Researcher: The target is mitochondrial aspartate aminotransferase: MADRIISMRQSLVQLLAKEGSQRDWSHIVNQIGMFCFSGLTPEQVDRLTQDYSIYLTRDGRISIAGLSSSNVHHLAHAMHQVTK

The starting nanobody, numbered sequentially like the target, is: QVQLQESGGGLVQAGGSLRLSCAASGSKFPILFMGWYRQAPGKQRELVAHSDIAGYTNYADSVKGRFTISRDNAKNTVYLQMNSLKPEDTAVYYCNALGEPRPLHIEEYWGQGTQVTVSS

Here is the predicted structure of the unmutated complex.
Amino acid sequence: MADRIISMRQSLVQLLAKEGSQRDWSHIVNQIGMFCFSGLTPEQVDRLTQDYSIYLTRDGRISIAGLSSSNVHHLAHAMHQVTK
Amino acid sequence: QVQLQESGGGLVQAGGSLRLSCAASGSKFPILFMGWYRQAPGKQRELVAHSDIAGYTNYADSVKGRFTISRDNAKNTVYLQMNSLKPEDTAVYYCNALGEPRPLHIEEYWGQGTQVTVSS
């Protein structure tokens, strides 16, 4: 379980780089726990909800527990789109 | 329908202690995160402490060393032990919880609040 959480954090950062993101996302792999502080603004979080049906907290926390191989590409794409 | 029930607030002299409790009921999914926020009159609500289901904790700088958050996952209950209380700690304390009924769909829940008053 912990290995899966670590793996998902690493995959998300790798996929953000693959999407072309030039932002520093290293905080995603440096955090621990079941949630990740993404660094997104409330406005960017609103765009994730409206345009991609991804629901974070307003302060930008992502549920790492909810990530899987079936949705991590969608999340990475959406995060890049709202931050580019 | 997740409901949060706070208890343990009250009036206490400076230097005293209180222990807050918050129990979550009605959830058909794990409550992944529980914590405490507070709001003093005329001020914005601020984070005090939080704990996730894996046991990781975080504290506001103003309470580090004085407050301790703990969690009983079997009861979906979070506790806040508040020691060395100061008049500045006077506020309504709100329980906060995060659930995830579907992947990547966080839902946030709030309690009604419990008053903590610290007299000098």

Modeller: All structures and binding effects here are computed predictions, not measurements.

Researcher: Does L32F/F33Q/H50Q in the nanobody increase binding, decrease it or leave it unchanged?

Modeller: It decreases predicted binding, and no reliable pose emerges. Originally, Leu32 and Phe33 in CDR1 rest on target Phe35, Phe33 also meets target Arg61, and His50 grazes target Phe37. Disturbing that aromatic packing may be the cost.

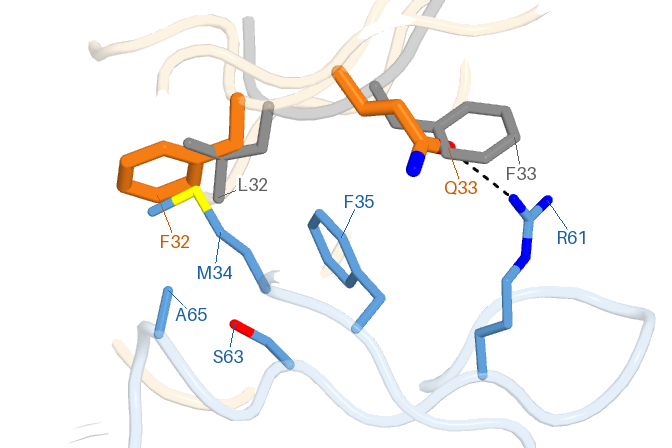
L32F/F33Q near target Phe35 and Arg61, with old side chains gray, new ones orange and target residues blue. Only one of the repeated predictions is pictured each time, with dashes for its possible hydrogen bonds; the text counts only contacts that most of the models share.

Researcher: In which direction does P103Y/L104H/H105L push binding?

Modeller: Sharply downward in the prediction, with no dependable pose. In CDR3, Leu104 normally packs against target Leu67 and Asn71 and pairs backbones with target Tyr55, which His105 also touches. Pro103 hardly reaches the target, but its rigidity may help shape this stretch.

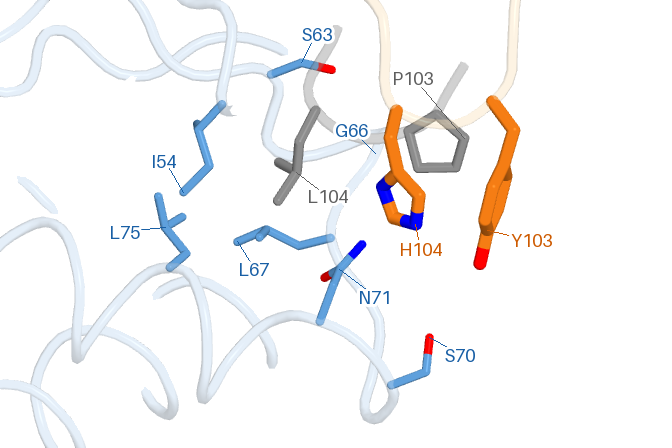
L104H/P103Y overlaid on the earlier pose, near target Leu67 and Asn71.

Researcher: I need something at least as good as the working design. Does L32D/F33Y/D52E clear that bar?

Modeller: Yes, it is predicted to surpass it, and becomes the working design. Asp32 and Tyr33 keep contact with target Phe35, while Tyr33 adds a hydrogen bond to target Arg61. In CDR2, Asp52 bonded to the backbone of target Met34; the longer Glu52 bonds to that of Phe35 too. Either new bond could contribute.

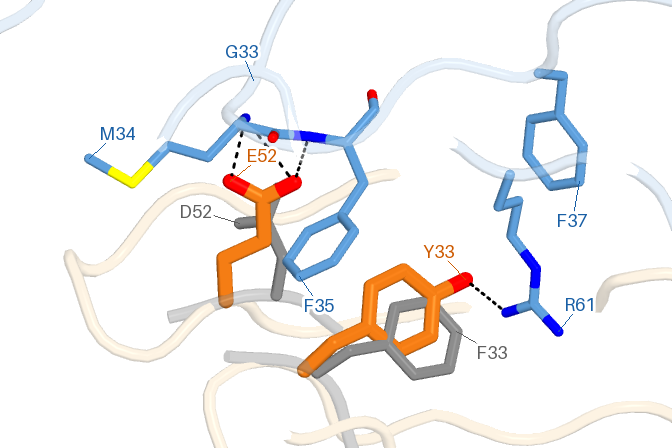
D52E/F33Y beside target Met34, Phe35 and Arg61.

Researcher: What does F29S/E52D/A54Y do to binding?

Modeller: It weakens modelled binding. Binder position 29 has no steady contact either way, and Tyr54 meets target Met34 as Ala54 did. The shorter Asp52 loses the backbone bond to target Phe35, a plausible cause, and binder Asp32 also slips off that residue.

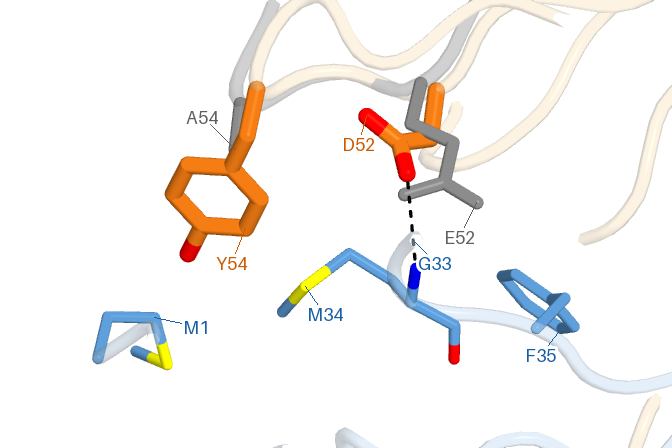
E52D/A54Y beside target Gly33, Met34 and Phe35.

Researcher: Is Y33N/Y56K a gain or a loss?

Modeller: Seemingly a large loss, with no trustworthy predicted pose. It removes two binder rings: Tyr33, against target Phe35 and Arg61, and Tyr56, over target Gly33. Asparagine may be too short to replace the first, and lysine lacks the flat face of the second.

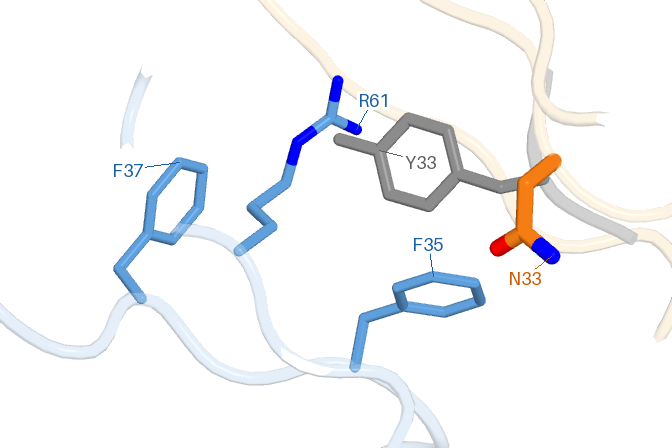
Y33N near target Phe35, Phe37 and Arg61.

Researcher: How would you classify the effect of A54V/L104G?

Modeller: As a large decrease in predicted binding, without a settled pose. Binder Ala54 touches target Met34, while Leu104 now sits against target Ile54, Asn71 and Leu75. Glycine offers that largely hydrophobic patch no side chain and probably loosens the loop.

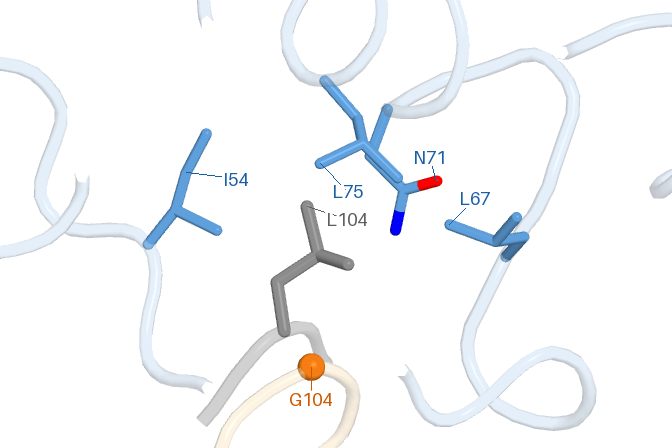
L104G near target Ile54, Asn71 and Leu75.

Researcher: Which way does L104T/I106W move binding?

Modeller: Far downward in the model, and the placement becomes uncertain. Binder Ile106 fits against target Leu56, Ile62 and Ser63 while bonding to the Tyr55 backbone. Tryptophan may crowd that spot, and threonine is smaller and more polar than Leu104.

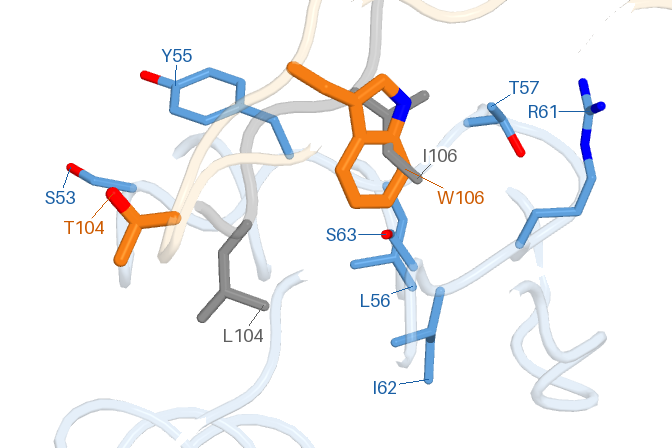
I106W/L104T near target Tyr55, Leu56, Ile62 and Ser63.

Researcher: Does Y33G/L98R/L104M at least match the working design?

Modeller: No, it is predicted to fall far short, with no credible pose. Binder Tyr33 and Leu98 both meet target Phe35 and Arg61. Glycine strips one contact away, and arginine would bring positive charge near Arg61. Methionine stays hydrophobic, but loses Leu104's branched shape.

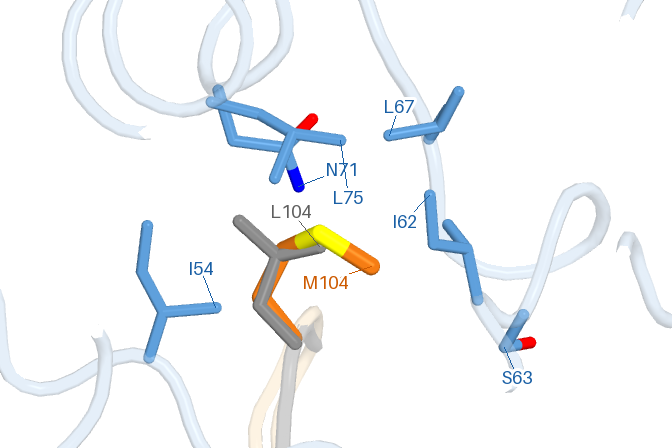
L104M near target Ile54, Asn71 and Leu75.

Researcher: What happens to binding with D32L/E108M?

Modeller: Predicted binding weakens greatly, and no pose is convincing. Binder Glu108 forms a salt bridge with target Arg61, despite lying near the like-charged target Asp59. Methionine cannot replace that bridge. Leu32 already sat on target Phe35 in the starting design, so I suspect E108M more.

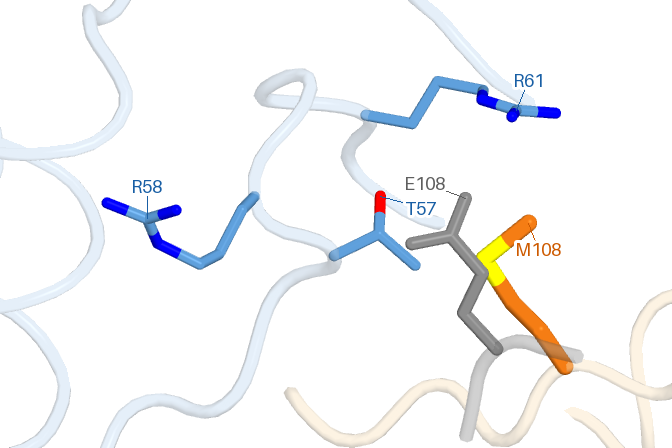
E108M near target Thr57, Arg58 and Arg61.

Researcher: Do you see E52Q/L104I/I106L as a gain or a loss?

Modeller: A heavy predicted loss, again without a reliable pose. Glutamine removes the charge with which binder Glu52 engages the target backbone, while the CDR3 mutations move the branch points of two packed side chains. Shape may matter as much as hydrophobicity there.

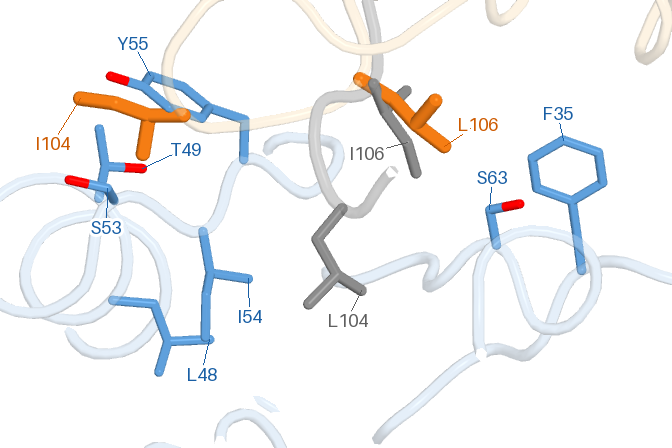
I106L/L104I overlaid on the earlier pose, near target Ile54, Tyr55 and Ser63.

Researcher: Is binding increased, decreased or unchanged with L98I/L104I/I106V?

Modeller: Decreased, by prediction. Binder Ile98 keeps Leu98's contacts. Ile104 trades target Ile54 and Leu75 for Gly66 and Leu67, losing its backbone bond to Tyr55. The smaller Val106 no longer reaches target Ile62 or Ser63. New contacts from binder Pro103 and His105 apparently fail to compensate.

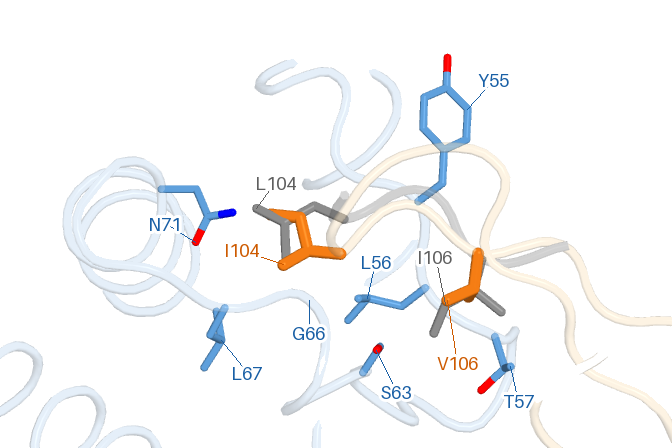
L104I/I106V near target Tyr55, Leu56, Ser63 and Leu67.

Researcher: Where does D32Y/E100N/L104Y push binding?

Modeller: Steeply downward in the prediction, leaving the pose unresolved. Binder Glu100 hydrogen-bonds to target Ser63, which the shorter asparagine may not reach. The tyrosines also add bulk where Asp32 meets target Phe35 and Leu104 meets target Leu75.

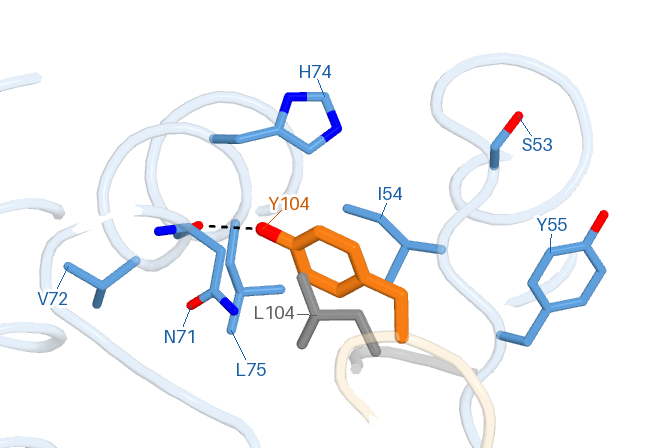
L104Y near target Ile54, Asn71 and Leu75.

Researcher: Does F29S/A54Y hold up against the working design?

Modeller: Yes, it exceeds it in predicted binding and is carried forward. The contacts hardly explain why: Ser29, like Phe29, makes no steady contact, and Tyr54 only brushes target Met34, which binder Asp32 now touches. This is the fourth step without E52D, so that earlier loss traces to shortening Glu52.

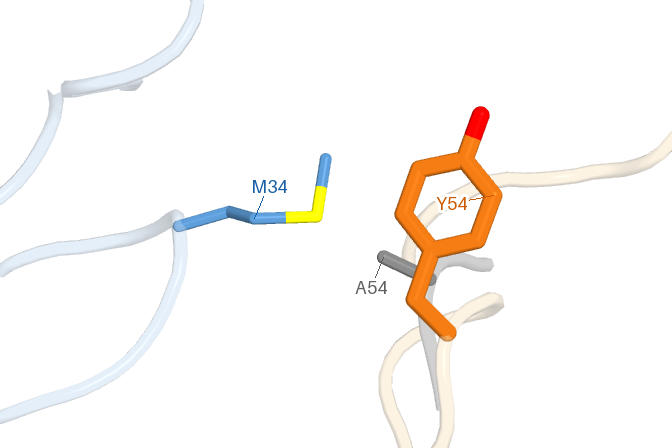
A54Y beside target Met34.

Researcher: What does Y33Q/E52D do to binding?

Modeller: It weakens computed binding severely, with no dependable pose. Binder Tyr33's ring leaves target Phe35 and Arg61 just as Glu52, bonded to the target's Met34 and Phe35 backbone, is shortened. Two neighbouring anchors may be disturbed at once.

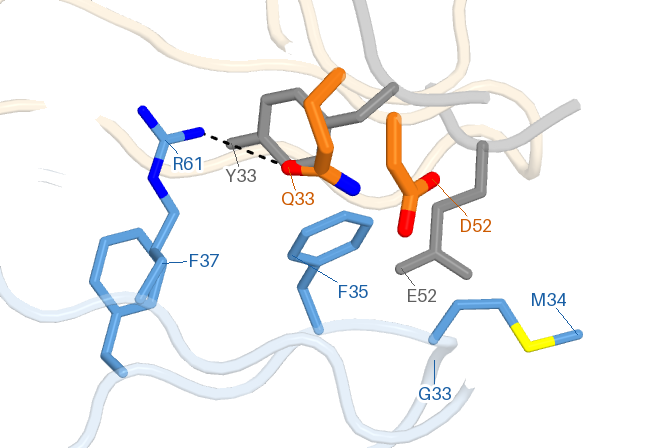
Y33Q/E52D near target Met34, Phe35 and Arg61.

Researcher: Is Y33Q/E52D/I53L a gain or a loss?

Modeller: Another large predicted loss, and still no clear pose. Binder Ile53 has no steady target contact, and leucine there does not rescue the other two mutations.

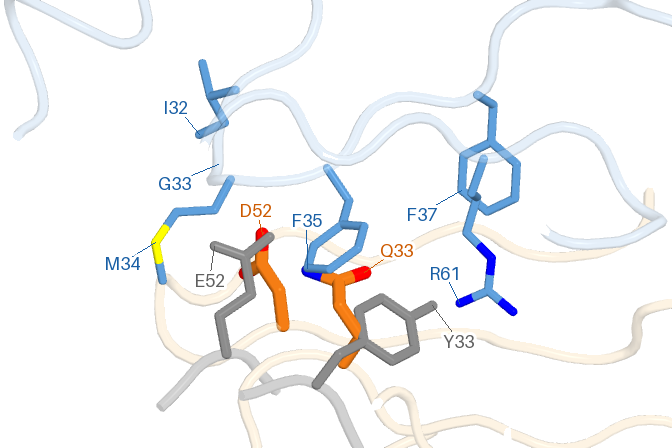
E52D/Y33Q near target Gly33, Met34, Phe35 and Arg61.

Researcher: How would you classify binding with Y33Q/I53L/G99Q?

Modeller: Increased in the prediction, so this becomes the working design. Gln33 keeps the packing on target Phe35 and the hydrogen bond to Arg61, so a ring is not essential. Leu53 grazes target Met34, and position 99 still makes no steady contact. Binder His50 gains packing on target Phe37, and Ile106 on Phe35. Retaining Glu52 probably separates this from the previous step, though G99Q differs too.

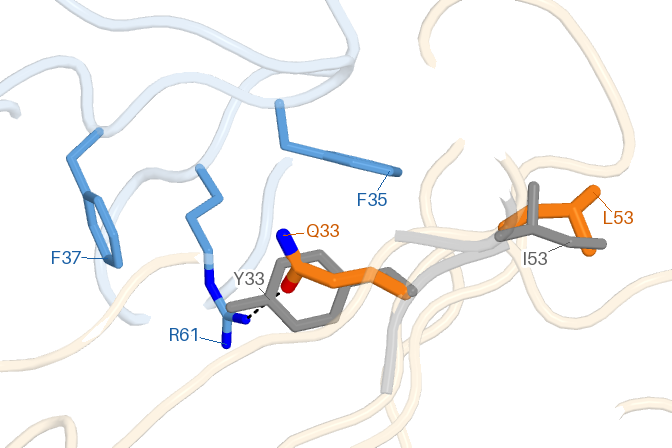
Y33Q/I53L near target Phe35, Phe37 and Arg61.

Researcher: Which design is best overall?

Modeller: That one, carrying F29S/L32D/F33Q/D52E/I53L/A54Y/G99Q. Its predicted binding is far better than the start's, with moderate confidence in the interface.

Its sequence is: QVQLQESGGGLVQAGGSLRLSCAASGSKSPIDQMGWYRQAPGKQRELVAHSELYGYTNYADSVKGRFTISRDNAKNTVYLQMNSLKPEDTAVYYCNALQEPRPLHIEEYWGQGTQVTVSS

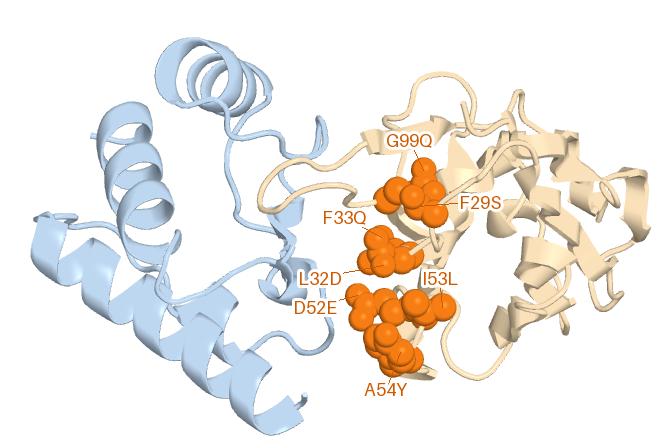
The final complex, target pale blue and binder pale orange, with side chains that differ from the start as orange spheres.

Researcher: What does this target want from a binder?

Modeller: The predictions favor glutamate at binder position 52, long enough to bond with the backbone of target Met34 and Phe35. Target Phe35 takes packing from binder positions 32, 33, 98 and 106. Target Arg61 suits polar partners: hydrogen bonds from Gln33, Tyr37, His50 and Asn96, plus Glu108's salt bridge.

In CDR3, they favor Leu104 and Ile106, which pair backbones with target Tyr55 and fill the hydrophobic surface around it, with Glu100 bonding to target Ser63. They argue against shortening Glu52, removing Glu108's charge or reshaping Leu104 and Ile106, even conservatively. Only the first of those is isolated by a direct comparison; the others come from combined mutations.